An aspartate sits at the end of a run of hydrophobic strand residues on our target, a sporulation protein from a Saprospiraceae bacterium. Nearby lies another strand, bearing glutamates. We follow a nanobody against this surface, comparing each candidate with the current lead. Every structure and outcome here is a computed prediction, and none comes from an experiment.

Target sequence: MFKKIKNILGIEGVKVKLDLPEEVQTKDGIIKGKLVFSSQTEQRVTEMSIKLIEKYRRGRNDSKLINEYLLGSIIVDMDLTIPENGEKTVEFELPFNKMLSEMDQLESKNFLAKALVKMAKKLKNVQSEYKVEASVVVQGTRLHPMDSQAIDLKQ

Starting nanobody: QVQLVESGGGLVQAGGSLRLSCAASGRTGTIYAMGWFRQAPGKEREFVAAISWIVSVTYYADSVKGRFTISRDNAKNTVYLQMNSLKPEDTAVYYCAALFTASRSARDPSTYDYWGQGTQVTVSS

Folding the sequences together gives this model.
């Protein structure tokens, strides 16, 4: 069973890999990164989608109730040829929403609020995790190659 | 409110070159792309070239590939169109356009938010 899935994914198509900075300042409002395309055969990429997603997790036990929020998104049409056994790199800037959670906004205004927000988050076992997802459209295939990478948003 | 100011048009002989520029001024938002479109008398406006501000991608109409080069200066919010090996069929009014919405196609004129007043390019035979 798994061999069929791995063979299909590994043999046929464009592979994409995100290359993101380890940390990004929330005040920057932009994530600068790279998407690296590779392929064993010549392929044509016609669209690239990049999203910043916040996963807001609650709970302590095995319960993984997660709220997901889209903080920023770009969708770009393109005509990119990936050469046979070749590689292409596309640089991007992903703007994201400066509207933080109510607690995060309060935290950014002064250090006393920072301490209170941090304590409240720990007491309620509330955590935010961030990831960037990339997905692309390749001419002539129905699979949309994708990659995701966690990122740290710092104040 | 955004203002687009084109410059660099004029009269040139076939085989010659011109460089158009377009500066965006006024109020800010993130520019996502700027492009050039052209319209000859009696024809519809057509796509020429565009460049993204948020990805390292350029776009060209098939009729100008290899002859025209689009570039940008981020510090000046300015786009340039270097037009080489000009032909009489390149004669048109050239319009600069700016796109401020990340989820739109850079080739489609209907997606652009702001337009310049145009600059005439005339290529004599």

Numbering is sequential along each chain and follows no antibody scheme. At the start, the binder's CDR2 pairs backbone to backbone with the target, I54 with E93 and S56 with E91, while binder V55 rests against target M48, V76 and F92. The aspartate, target D77, hydrogen-bonds with binder Y59 and with S105 in CDR3.

Once I54T, V55A, S56G and S103N are introduced, the nanobody becomes a far weaker predicted binder. The CDR2 changes trim side chains that lie against target I74, M48, V76, F92 and E91, whereas S103 in CDR3 only grazes target I75. Lost packing is a plausible cause, but the candidate cannot be placed reliably, and no single change can be blamed.

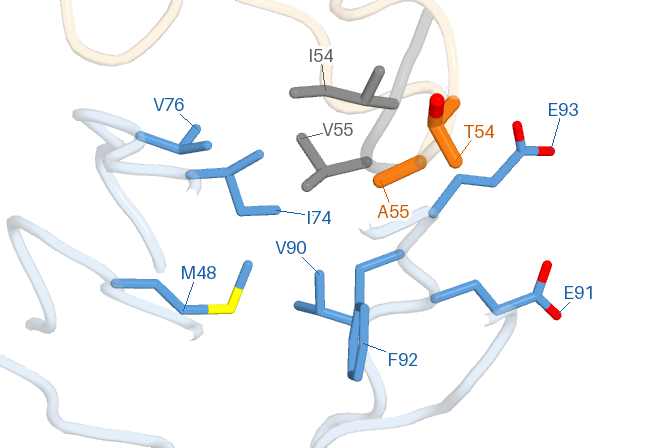
V55A and I54T are laid onto the lead's pose near target M48, I74, V76 and F92, with old side chains gray, new ones orange and target residues blue. In every panel, a dashed line is a polar contact in that particular model; the text goes by what most predictions agree on, which may be fewer bonds.

T30S with S56L renders the binder much less sticky in the model. Binder T30, in CDR1, hardly reaches target P95, but the S56 hydroxyl bonds to the backbone of target E91. Leucine cannot make that bond, so it is the likelier culprit, although the new contacts are uncertain.

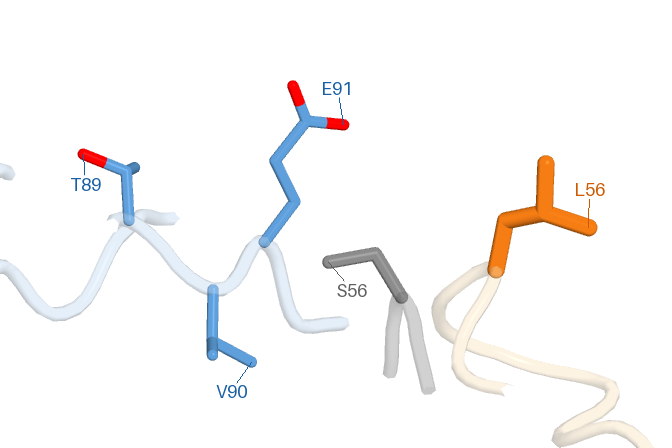
S56L is laid onto the lead's pose beside target T89, V90 and E91.

If the binder is given Y59R, it will likely bind about as well as before. This CDR2 position trades a hydrogen bond to the backbone of target D77 for a salt bridge with its side chain, and now leans on M78 and D79. The exchange seems roughly even, and the starting design remains the current lead.

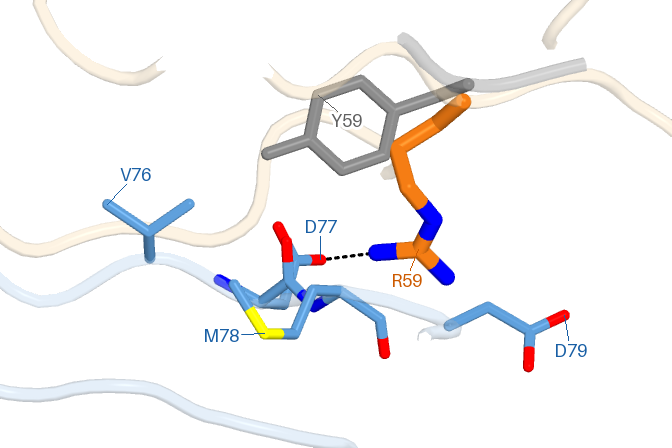
Y59R is shown with target D77, M78 and D79.

S56N is likely a setback. With no dependable pose we cannot say what asparagine touches, but the change stands alone, so position 56 matters. Polarity is apparently not enough: serine's short hydroxyl may fit against the target E91 backbone where a longer amide does not.

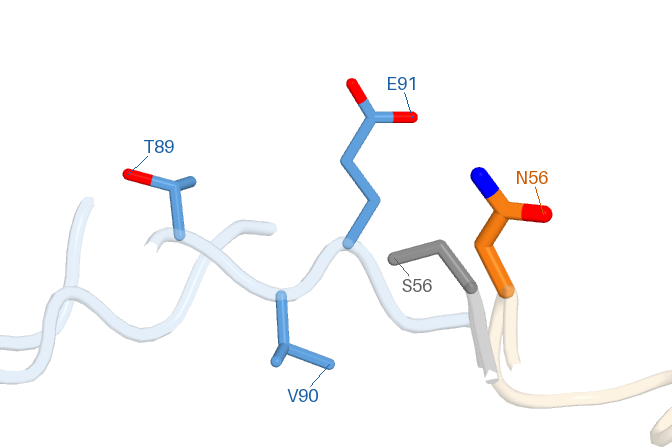
S56N is shown with target T89, V90 and E91.

Once I54S, Y59R, A102I and S105F go in, predicted binding becomes far weaker. Binder I54 and A102 both lie against target I74, and here one shrinks while the other grows. Phenylalanine also removes the binder hydroxyl at 105 that bonds to target D77. Any of these could hurt, and no clear pose emerges to separate them.

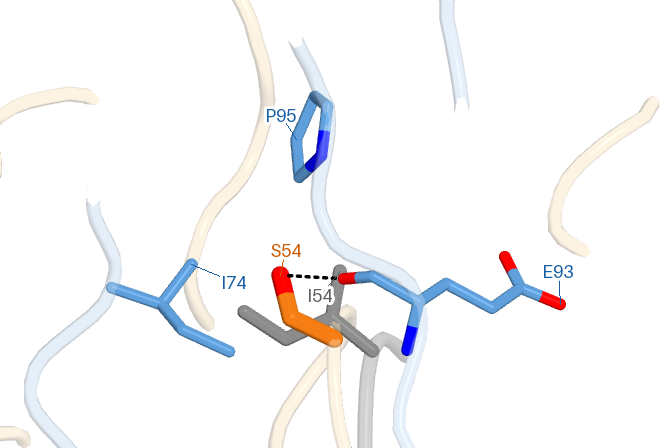
I54S is shown with target I74, E93 and P95.

I54R with A106P renders the binder stickier in the model. R54 keeps the backbone bond to target E93 and packs against P95 instead of I74. In CDR3, proline gives up alanine's faint touch on target D77, while binder R104 gains salt bridges to target E47 and D77. Better charge pairing may explain the gain, though neither change is tested alone. This candidate becomes the current lead.

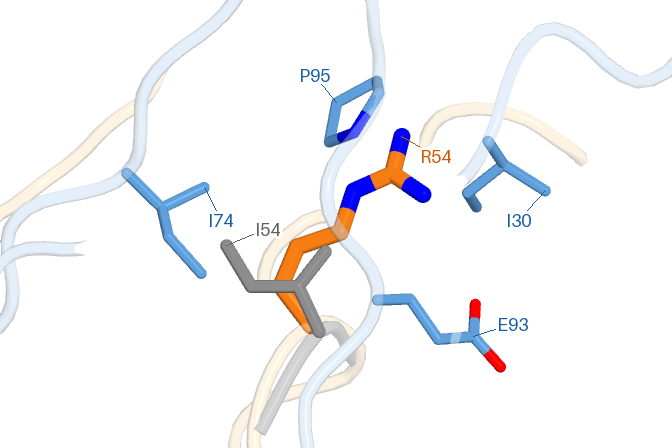
I54R is shown with target I30, I74, E93 and P95.

If this new lead is given Y59R, it will likely bind far worse. The tyrosine that rests on target D77 and bonds to its backbone is gone, and the model no longer settles on a pose. The same change is neutral in the starting design, so context matters, in a way the contacts do not explain.

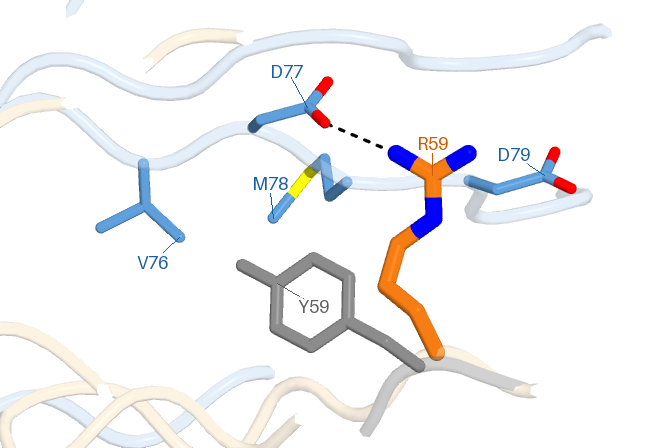
Y59R is shown with target V76, D77, M78 and D79.

The combination V55I, S56F, Y59D and R104Y is likely a large setback. It enlarges two closely packed CDR2 residues, removes the binder's salt bridges to target E47 and D77, and puts a negative charge where Y59 meets D77. Crowding and repulsion are reasonable guesses, since the new arrangement is unresolved.

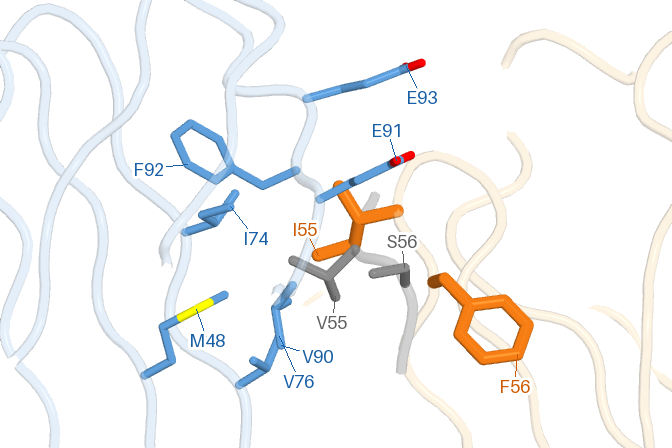
V55I and S56F are laid onto the lead's pose near target M48, V76, E91 and F92.

Once R54T and S103L are introduced, the nanobody becomes a weaker predicted binder. T54 keeps the backbone bond to target E93 and touches I74 as well as P95. Binder L103 only brushes target I75, V76 and D77, and its neighbor R104 loses a backbone bond to D77. The added nonpolar contact seems not to repay the lost bond and charge.

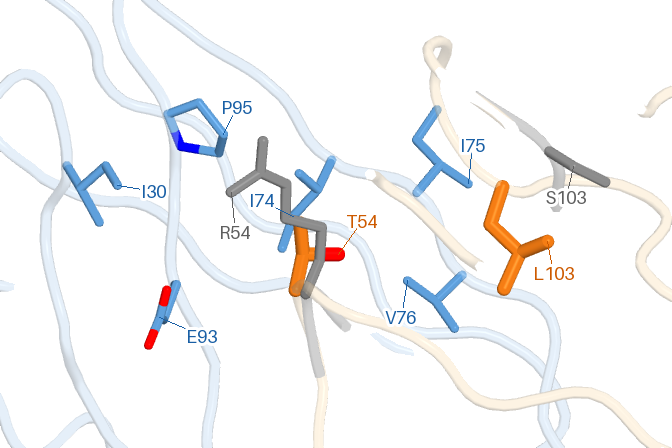
R54T and S103L are shown with target I74, I75, E93 and P95.

V55L with S56W renders the binder far less sticky in the model. Leucine lengthens the side chain seated on target M48, V76 and F92, and tryptophan replaces the small hydroxyl at target E91 with a bulky ring system. No trustworthy pose results, perhaps because paired backbones leave little spare room.

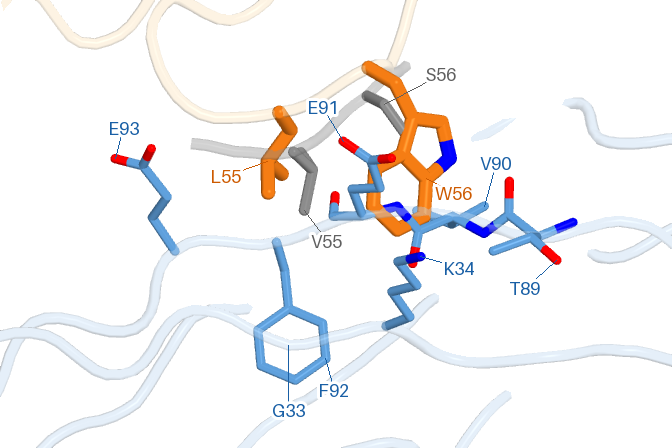
V55L and S56W are laid onto the lead's pose near target V90, E91 and F92.

If the binder is given R54K, V55I, S56V and S103T, it will likely bind far worse. Each change looks mild, but three fall in the stretch paired with target E91 to E93, and valine lacks the hydroxyl of S56. Binder S103 has only a glancing contact with target I75 to lose, so suspicion falls on CDR2, without a firm pose to confirm it.

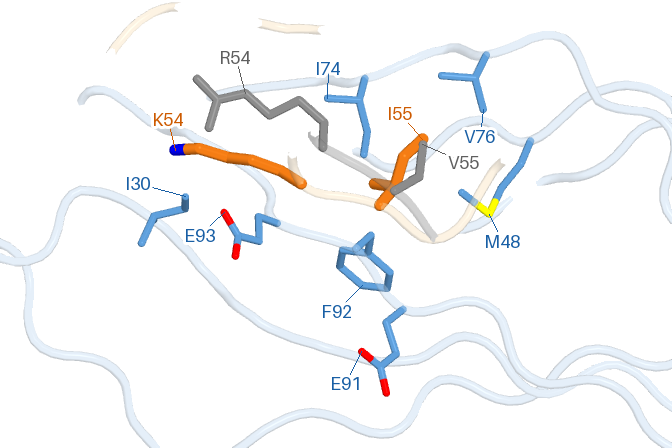
V55I and R54K are laid onto the lead's pose near target M48, V76, F92 and E93.

The set Y59R, A102S, S105N and P106A is likely an improvement. R59 keeps tyrosine's bond to the target D77 backbone and adds a salt bridge to its side chain. Binder positions 102 and 106, previously without steady contacts, now form hydrogen bonds: S102 to the backbone of target I75, and the restored A106 to D77 through its own backbone, which has the amide hydrogen that proline lacks.

Meanwhile binder N105 loosens its contact with D77, R104 gives up its bonds to D77 and lies against target E47, and Y32 meets target I74. The aspartate has in effect changed partners, and the credit belongs to the whole set, which passes into the current lead.

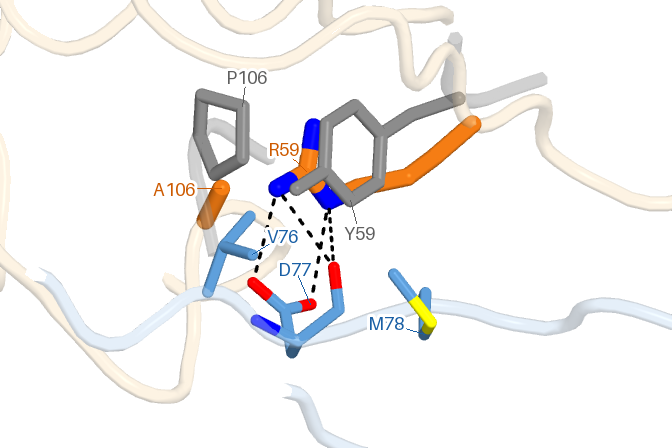
Y59R and P106A are shown with target V76, D77 and M78.

Once Y32L, R54K, S56G and S103D are introduced, expected binding becomes far weaker. In the current lead, Y32 of CDR1 rests on target I74, R54 now has a salt bridge with target E93, and S103 pairs with the target I75 backbone. The candidate alters all three, drops the S56 hydroxyl and brings an acid to an acidic surface. Its placement is too uncertain to tell which matters most.

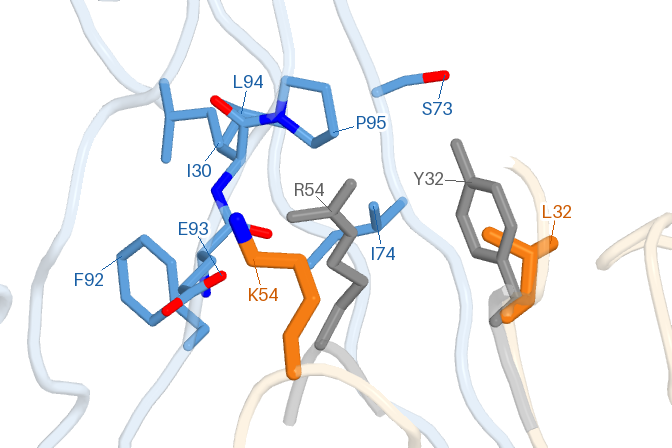
R54K and Y32L are laid onto the lead's pose near target I74, E93 and P95.

F100L renders the binder stickier in the model. Neither phenylalanine nor leucine at this CDR3 position touches the target steadily, although binder V57 gains contact with target V90. The effect may be indirect, through the way the loops settle, but the contacts do not establish that. The change joins the current lead.

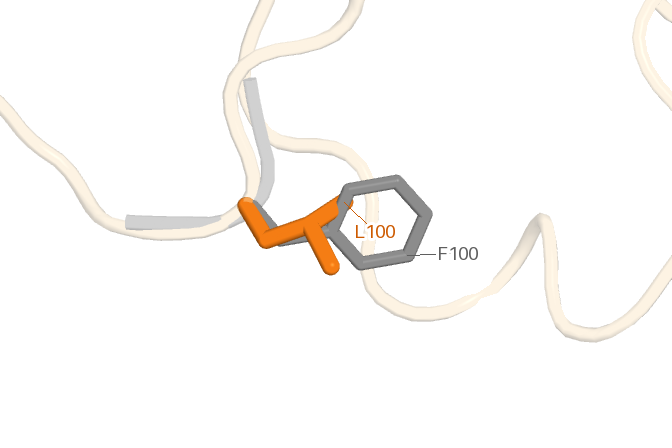
F100L is shown with no target residue close enough to draw.

If the binder is given R54Y, it will likely bind far worse. Tyrosine keeps the backbone bond to target E93 and lies against E93 and P95, but the salt bridge disappears, as does the contact of binder V57 with target V90. Since the change stands alone, it suggests that packing here is no substitute for arginine's charge and reach.

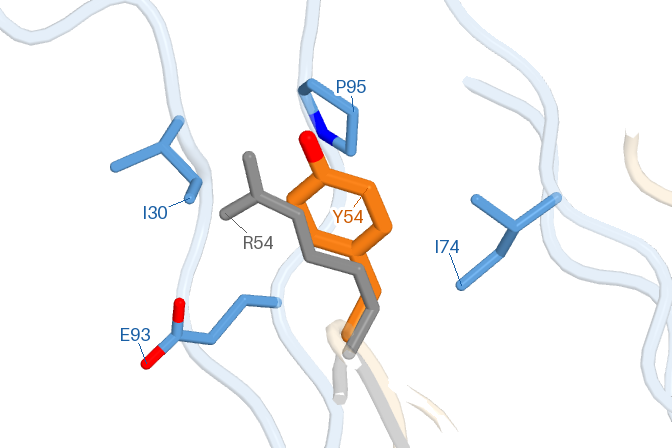
R54Y is shown with target I30, I74, E93 and P95.

Together, S52T, S102N, R104S and N105T are likely a large setback. Binder S52 and N105 only skim target V76 and D77. More is at stake at S102, which bonds to the target I75 backbone, and at R104, whose salt bridge to target E47 serine cannot replace. These are the likelier causes, though the candidate's own contacts cannot be read.

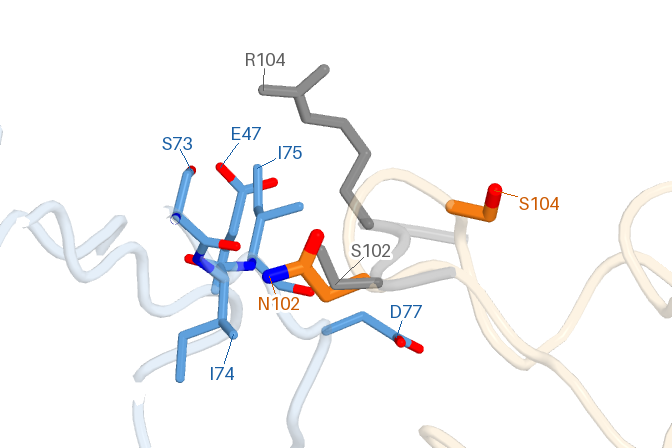
S102N and R104S are laid onto the lead's pose near target E47, I74 and I75.

Once V55H, R104N, N105K and A106R are introduced, the nanobody becomes a far weaker predicted binder. Histidine brings a polar ring to the hydrophobic target M48 and V76, and asparagine removes the charge paired with target E47. New positive residues at 105 and 106, positions that adjoin target D77, do not rescue the candidate, which finds no convincing pose.

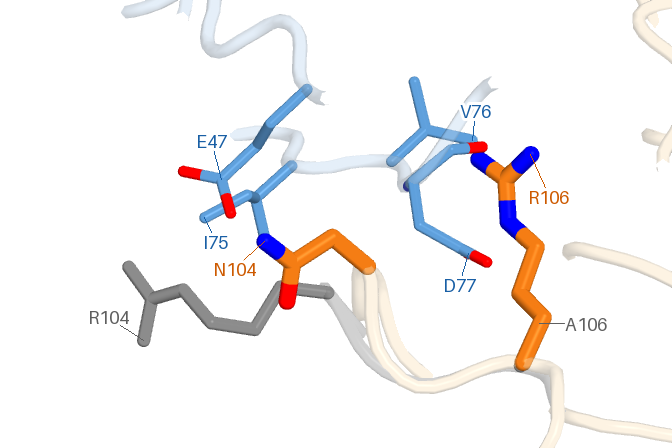
R104N and A106R are laid onto the lead's pose near target E47, I75 and D77.

The best design overall is therefore the lead that takes up F100L. It differs from the start by I54R, Y59R, F100L, A102S and S105N, is predicted to bind far better, and has a confidently modelled interface.

Final sequence: QVQLVESGGGLVQAGGSLRLSCAASGRTGTIYAMGWFRQAPGKEREFVAAISWRVSVTRYADSVKGRFTISRDNAKNTVYLQMNSLKPEDTAVYYCAALLTSSRNARDPSTYDYWGQGTQVTVSS

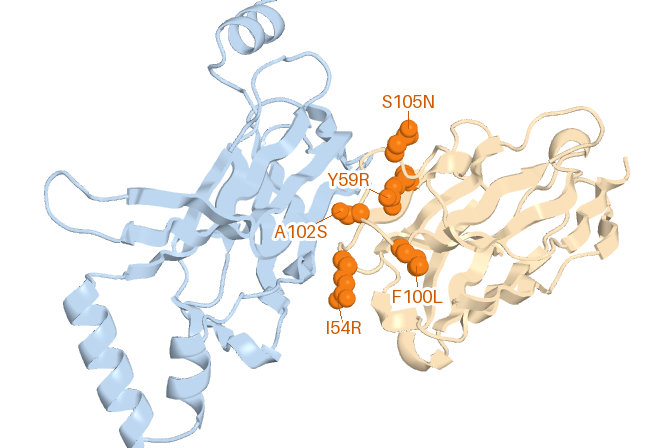
The whole final complex is shown with the target pale blue, the binder pale orange and the side chains that differ from the start as orange spheres.

What does this target want? The predictions favor a binder that pairs with the backbone of both strands, through CDR2 at target E91 and E93 and through CDR3 at target I75. In CDR2 they favor arginine at 54 for target E93 and P95, a compact valine at 55 for M48 and V76, and serine at 56 for the E91 backbone. In CDR3 they favor small hydrogen-bonding residues at 102 and 103, and arginine at 104 for target E47. Target D77 is served by arginine at 59 and the backbone of alanine at 106, while framework K65 pairs with target D79.

The predictions argue against replacing S56, adding bulk or polarity at 55, removing the arginines at 54 and 104, and adding acids near this acidic site, although much of that evidence comes from grouped changes. Positive charge appears to help only when it is well placed: arginine at 59 is neutral, harmful or part of a gain depending on the residues around it.